# Substitutions in a minibinder against a YqcC-like domain-containing protein

The target was a YqcC-like domain-containing protein from Gammaproteobacteria.

Target sequence: MSTKHQQLPLLLNALTTALRASNLWQIEQPSTSALASRQPFCIDTLSFAQWLQFIFIEKMQEMLKKNLALPTQISLCPMAEEAFKEKGNTAAELINVIADIDELLSGKREQHLYVR

Starting binder sequence: NLSPEKKVRVRLRLLDEKGNVLKEKTFESKVPEGIKEFATVADFMLADPEASDKLDRFESSLIMSSLFQAVLEGKGKKVILNGVTFEAEVEEL

Structure prediction before any mutation:
């Protein structure tokens, strides 16, 4: 089991916690049609927070469960910084966790806000 | 890294395995406010069978996140996954 496979579950738990702390975790699932959008990030039907909760976390957990190769082409932090700009410092931990995930998977961290 | 109020011209291309340009679109936007326009242009390219037959929606989003990051840096980038090639060129205005 690779370092990525060992560390990613911890970061996904941290992501869940950070989404909840930022009041971006929702109880109700989006509609089946919204979740089935073919556009990148379901950008026409979901917020970025919804995509993280209902698509990204679910898919990454599935890949871990099936012991599949994890993505290496990923840079979510810039999108997160734009998507959560209205949250201000409330989203600081969320931005840092997303940057941690980018760094773990891709080896790169493109973070401009709330840099630790 | 580009400041938030800078305008850029972005040319996004989908290439086949021989390097031929299959689809190309150019747009101008302020960074990072152009993310939805970027995603729309990306969706246009992902509809091509050379991309849609080789990438699922999740892989497509992750590739697009890498290209969007390159656009924010103001630098060209080429990303290849599963035989699908995307190329972004960025010019600061």
């Amino acid at each position: 089991m690779s370092t990525k496979h060992q560390q990613l579950p911890l970061l996904l738990n941290a992501l869940t916690t950070a989404l909840r702390a930022s009041n971006l975790w929702q109880i109700e699932q989006p509609s089946t049609s919204a979740l089935a959008s073919r556009q990148p990030f379901c950008i026409d039907t979901l917020s970025f927070a919804q995509w993280l909760q209902f698509i990204f976390i679910e898919k990454m957990q599935e890949m871990l469960k099936k012991n599949l190769a994890l993505p290496t082409q990923i840079s979510l932090c810039p999108m997160a910084e734009e998507a959560f700009k209205e949250k201000g410092n409330t989203a600081a931990e969320l931005i840092n966790v997303i940057a941690d995930i980018d760094e773990l998977l891709s080896g790169k961290r493109e973070q401009h806000l709330y840099v630790r | 890294n580009l400041s938030p109020e800078k305008k850029v011209r972005v040319r996004l291309r989908l290439l086949d395995e021989k390097g031929n340009v299959l689809k190309e679109k150019t747009f101008e936007s302020k960074v990072p406010e152009g993310i939805k326009e970027f995603a729309t242009v990306a969706d246009f390219m992902l509809a091509d069978p050379e991309a849609s037959d080789k990438l699922d929606r999740f892989e497509s989003s992750l590739i697009m996140s890498s290209l969007f990051q390159a656009v924010l840096e103001g630098k060209g980038k080429k990303v290849i996954l599963n035989g699908v090639t995307f190329e972004a060129e960025v010019e600061e205005l």

All structures and binding effects described here were computed, and none were measured.

## 1. F68Y

F68Y left predicted affinity about the same and was not kept. In the binder's third helix, tyrosine lay against target M79 just as phenylalanine had, suggesting that the ring mattered more than the added hydroxyl. Binder S66 also picked up a hydrogen bond to target Q73, without evident benefit.

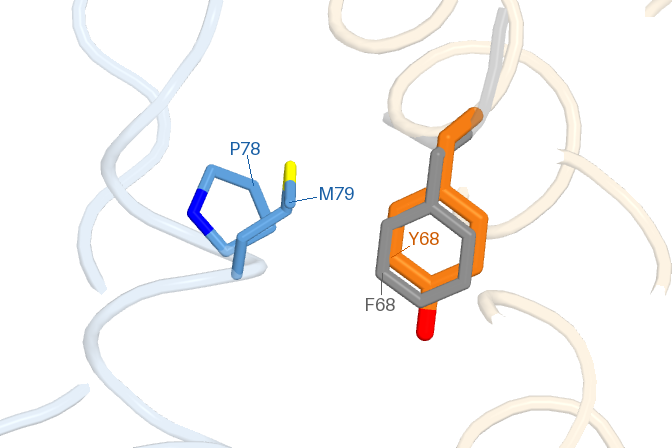
F68Y beside target P78 and M79, with the old side chain gray, the new one orange and target residues blue. Here and below, any dashes link polar atoms that lie close in one sampled model; the text counts only contacts that most of the models share.

## 2. D56Y + L62M + V79D

With D56Y + L62M + V79D, predicted affinity decreased sharply. Binder D56, in a loop, had grazed target K59; L62, in the third helix, had rested on target P71 and I74; and V79, in the third strand, had met target Q73. The candidate could not be placed reliably on the target, so its contacts and the substitution responsible remained unknown.

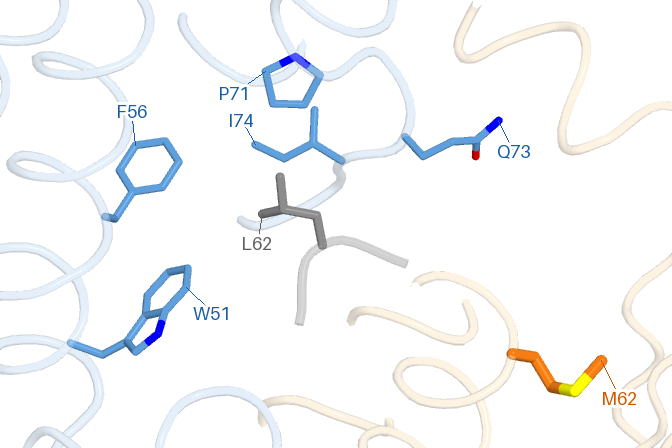
L62M, overlaid on the earlier design's pose, with target W51, F56, P71, Q73 and I74.

## 3. E33Y + I35T + S66N

E33Y + I35T + S66N was predicted to weaken binding. In the binder's first helix, I35 had leaned on target M79, a contact the smaller, polar threonine did not hold. N66 hydrogen-bonded to the backbone of target Q73, whereas serine had used that of I74, and Y33 only brushed target E82. Lost hydrophobic packing may have contributed, but the effects could not be separated.

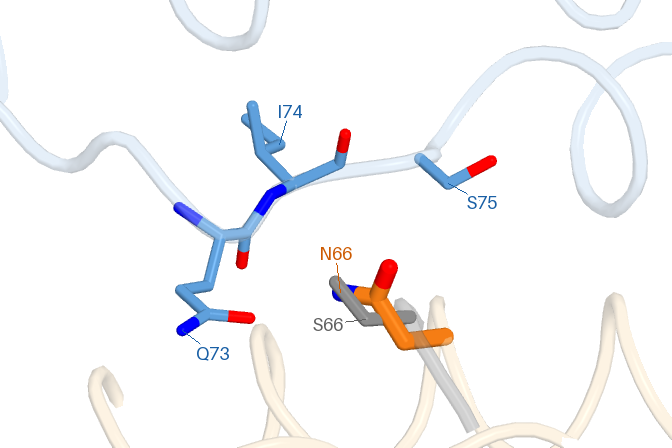
S66N with target Q73, I74 and S75.

## 4. E33A

E33A ranked far worse. Neither residue at this binder loop position touched the target steadily, so direct contacts did not explain the result. Nearby, binder P32, I35 and A39 lost their packing, while F38 settled against target F41, I43 and M79. The glutamate may have helped position the first helix indirectly.

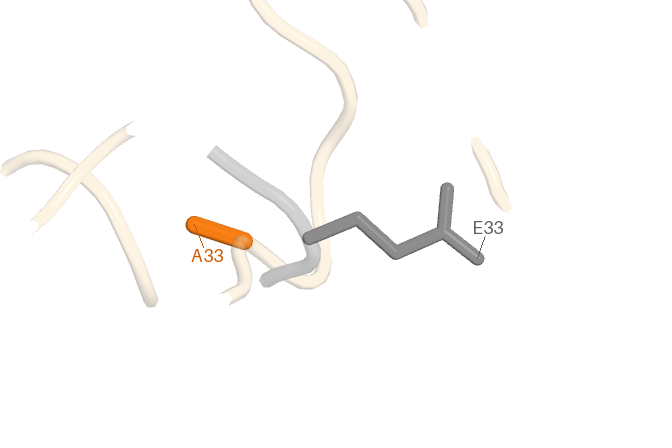
E33A, with the old binder overlaid on the new pose and no target residue near enough to draw.

## 5. F58Y

F58Y was expected to be a much weaker binder. In the third helix, F58 had nestled among target W51, F56, K59 and M60. Tyrosine met I55 and K59 instead, and the binder shifted, losing contacts with target Q39, I43 and E82. This largely hydrophobic pocket probably had neither room nor a hydrogen-bonding partner for a hydroxyl.

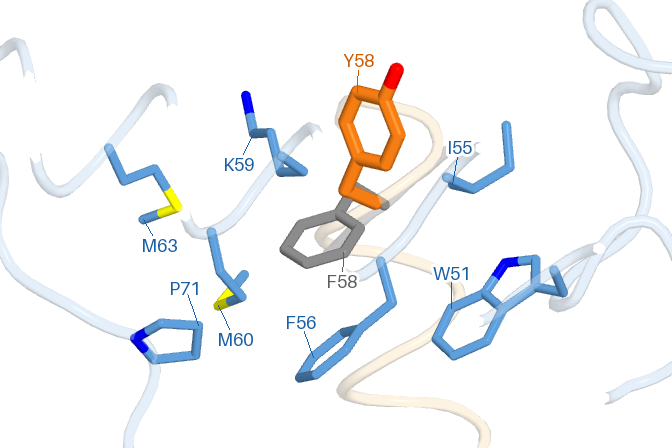
F58Y among target W51, I55, F56, K59, M60, M63 and P71.

## 6. A42D + R57Y + S66G

The modelled interaction got much weaker with A42D + R57Y + S66G. Binder R57 had hydrogen-bonded to the backbone of target L35 and S37, whereas tyrosine bonded to and lay against R38. Glycine gave up S66's bond to the target I74 backbone, and binder position 42 stayed marginal. The pose moved, plausibly because those backbone anchors were gone, though no substitution was isolated.

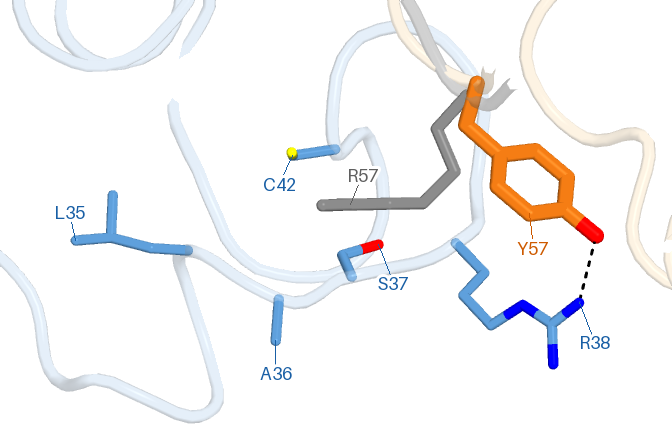
R57Y with target L35, A36, S37, R38 and C42.

## 7. E33N + A39M + S65W

Predicted affinity decreased for E33N + A39M + S65W. Binder M39 reached target P40 as well as I43. W65 kept serine's bond to the target S75 backbone and spread over F41, P78 and M79, while N33 made no lasting contact. However, binder P32 and I35 lost their packing and L62 left target P71, so the larger side chains may have displaced their neighbours.

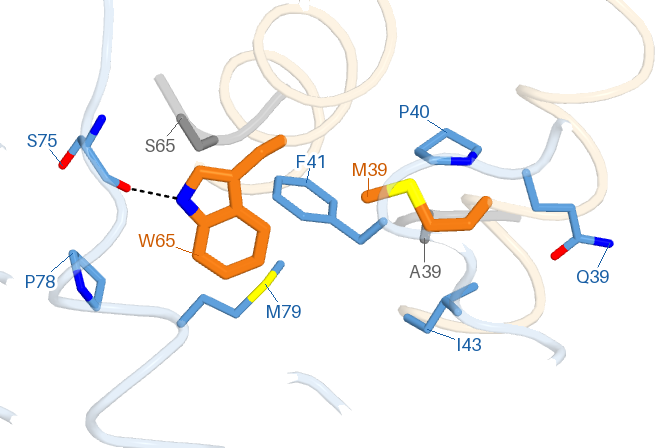
S65W and A39M with target Q39, P40, F41, I43, S75, P78 and M79.

## 8. I35P + F68Y + L72K

I35P + F68Y + L72K was predicted to strengthen binding, and all three substitutions were carried forward. Binder I35 had touched target M79; proline met E82, taking over from binder P32. Y68 now covered target P78 as well as M79, while K72 gave up leucine's contact with P78. Proline can suit the start of a helix, and lysine an exposed site. Since F68Y alone had been neutral, the gain probably needed one or both of the others.

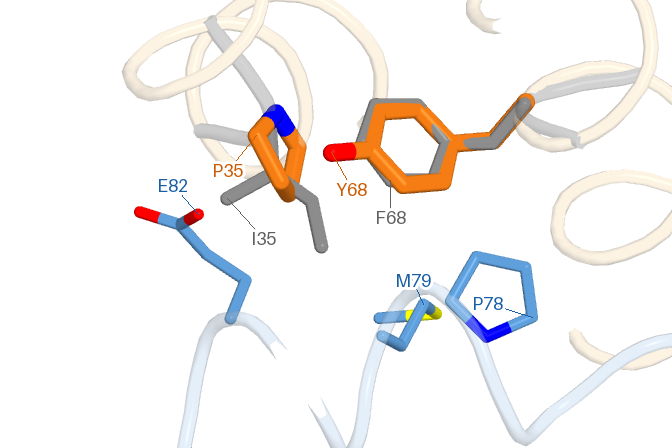
I35P and F68Y with target P78, M79 and E82.

## 9. M64F

M64F ranked about level with the best design so far, candidate 8, and was not adopted. In the binder's third helix, phenylalanine covered target P40 and F41 as methionine had, so the ring found no new partner. Binder Q69 lost its packing against target S75.

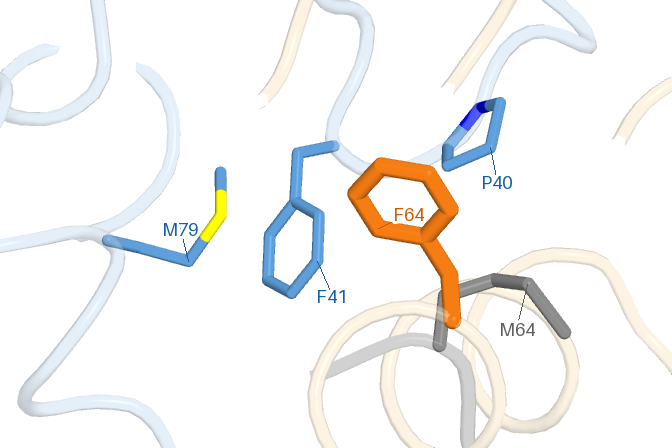
M64F with target P40, F41 and M79.

## 10. S60Q + L62F + S65G

S60Q + L62F + S65G lowered predicted affinity greatly. All three lay in the binder's third helix. Q60 skimmed target R38 and P40, and F62 added Q73 to leucine's partners, P71 and I74. Glycine lost S65's hydrogen bond to the target S75 backbone and most of its contact with F41. That loss, along with glycine's tendency to loosen helices, was a plausible cause.

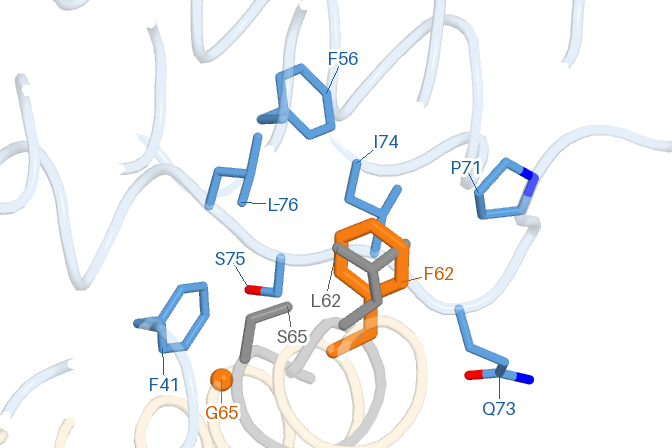
L62F and S65G with target F41, F56, P71, Q73, I74, S75 and L76.

## 11. S60Q

With S60Q alone, predicted affinity increased, and this candidate became the best design so far. Neither serine nor glutamine engaged the target steadily, leaving the gain unexplained by contacts. Glutamine favors helices more than serine does and may have steadied the binder's third helix. The result also pointed to L62F, S65G or both as the problem in candidate 10.

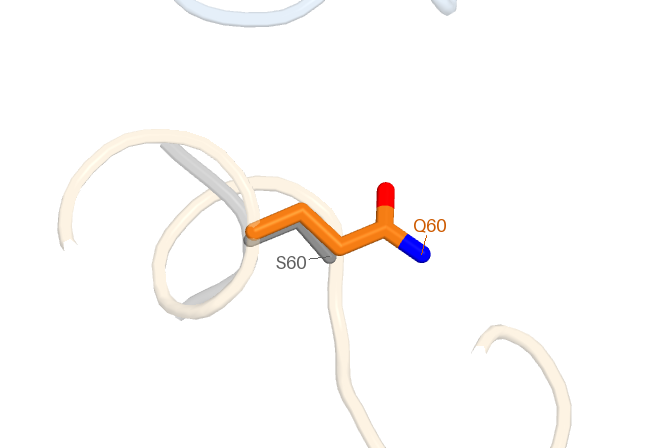
S60Q, with no target residue close enough to be shown.

## 12. L62F + M64F + S65G

L62F + M64F + S65G was expected to bind far more weakly than candidate 11. Binder F62 left target P71 and lay along Q73, I74 and S75, while F64 extended beyond P40 and F41 to I43 and M79. G65 again lacked the bond to the S75 backbone, and binder P35, K36 and R57 lost contacts. Broader aromatic packing apparently could not offset these losses.

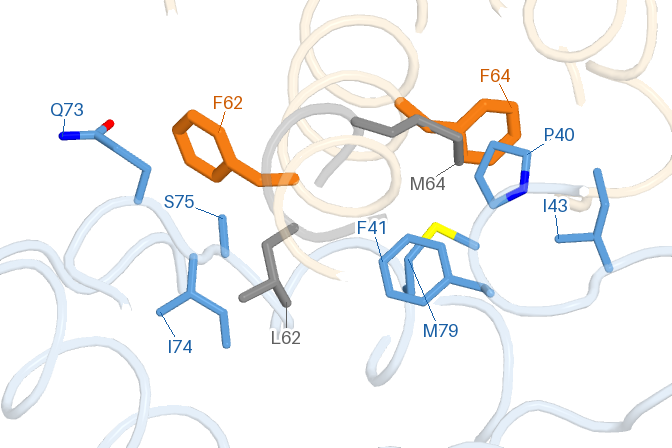
L62F and M64F with target P40, F41, I43, Q73, I74, S75 and M79.

## 13. K36I + A39N + S61F

K36I + A39N + S61F ranked much worse. Binder K36 and A39 had flanked target I43, while S61 had sat against target P40 and F41 and hydrogen-bonded to the F41 backbone. No dependable pose emerged. Phenylalanine could not make serine's side-chain bond and may have been too bulky, but the other substitutions could also have been responsible.

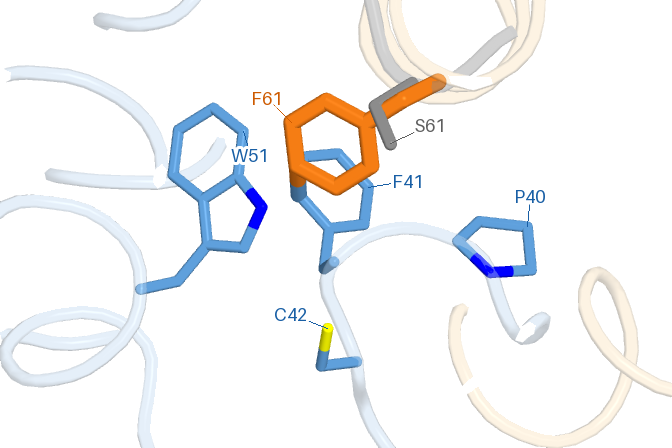
S61F with target P40, F41, C42 and W51.

## 14. D56L

The modelled interaction became far weaker with D56L. The binder's aspartate had only grazed target K59, and leucine held no steady contact. Neighbouring binder R57 lost its bond to the target A36 backbone and its packing on S37, and binder N1 left target H112. Aspartate may have shaped the loop before the third helix or attracted K59, which would also fit the poor result of the candidate containing D56Y.

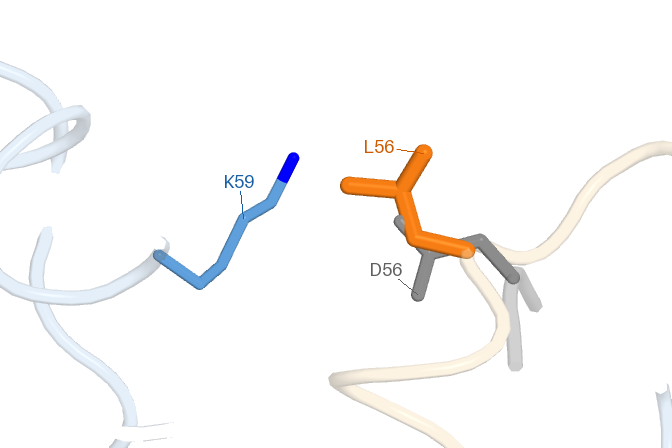
D56L with target K59.

## 15. S65N

S65N was predicted to weaken binding greatly. Asparagine kept the bond to the target S75 backbone and the contact with F41, but packed against M79 in place of S75. Binder N1, P35 and M64 lost contacts with target H112, E82 and F41, respectively. Taken with the glycine and tryptophan candidates, this suggested that the site needed both a hydrogen bond and serine's small size.

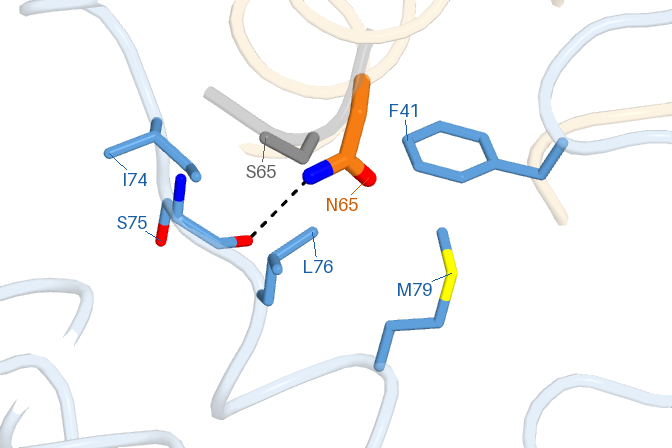
S65N with target F41, I74, S75, L76 and M79.

## 16. P35I + K36R + D43S

Predicted affinity fell with P35I + K36R + D43S, all in the binder's first helix. Where proline had rested on target M79 and E82, isoleucine met F41 and M79 and formed a backbone hydrogen bond to E82. R36 added a bond to the target I43 backbone, and S43 lost aspartate's faint contact with target Q39. Binder N1, R57 and S61 lost packing, which may have outweighed the new bonds.

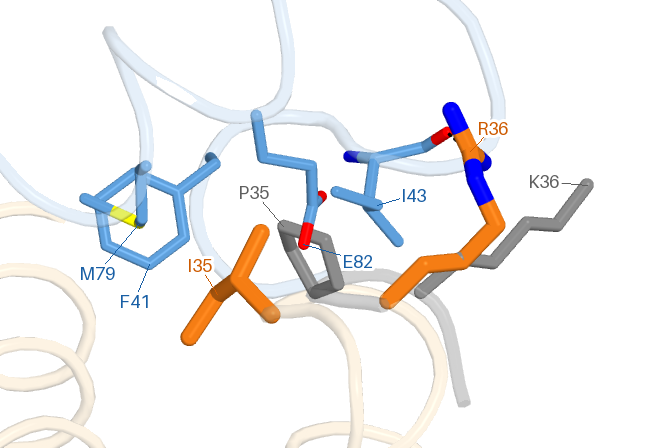
P35I and K36R with target F41, I43, M79 and E82.

## 17. M64F

M64F, this time made on candidate 11, was expected to be a much weaker binder. Phenylalanine again covered methionine's partners, target P40 and F41, but binder S66 lost its bond to the target I74 backbone, and N1 and P35 lost contacts. The substitution had been neutral before S60Q. The ring may have fitted less well near glutamine, though the contacts did not establish this.

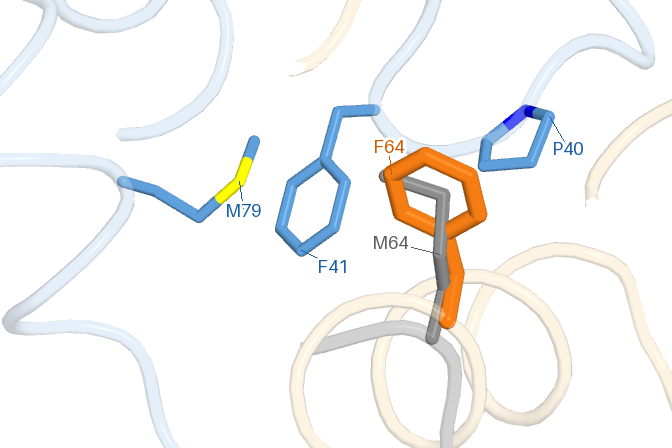
M64F with target P40, F41 and M79.

## The best design

Candidate 11, carrying I35P + S60Q + F68Y + L72K, was the best overall. It ranked better than the starting binder, and its interface was predicted with confidence.

Final binder sequence: NLSPEKKVRVRLRLLDEKGNVLKEKTFESKVPEGPKEFATVADFMLADPEASDKLDRFEQSLIMSSLYQAVKEGKGKKVILNGVTFEAEVEEL

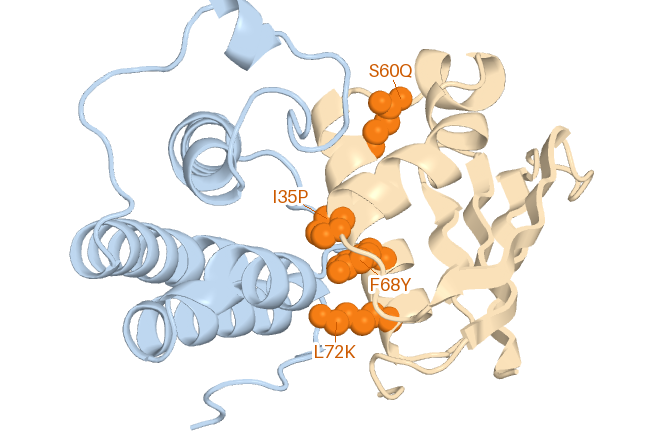
The final complex, with the target pale blue, the binder pale orange and side chains that differ from the start as orange spheres.

## What the predictions favored for this target

The binder's third helix carried most of the interface. The predictions favored phenylalanine at 58, in the pocket of target W51, F56, K59 and M60, and either phenylalanine or tyrosine at 68, over target M79. Methionine at 64 was the safer partner for target P40 and F41. Leucine at 62 suited target P71 and I74, although its replacements were tested only in combination.

Around this packing, the preferred designs hydrogen-bonded to the target backbone: binder R57 to A36 and S37, and small serines at 61, 65 and 66 to F41, S75 and I74, respectively. The first helix added P35 against target M79 and E82, with K36 and A39 against target I43. Binder positions with little or no contact also mattered, with glutamate favored at 33, aspartate at 56 and glutamine at 60.

The predictions argued against a hydroxyl on the ring at 58, against enlarging or removing the side chain at 65, and against bulkier residues that gained local contacts while disturbing those elsewhere.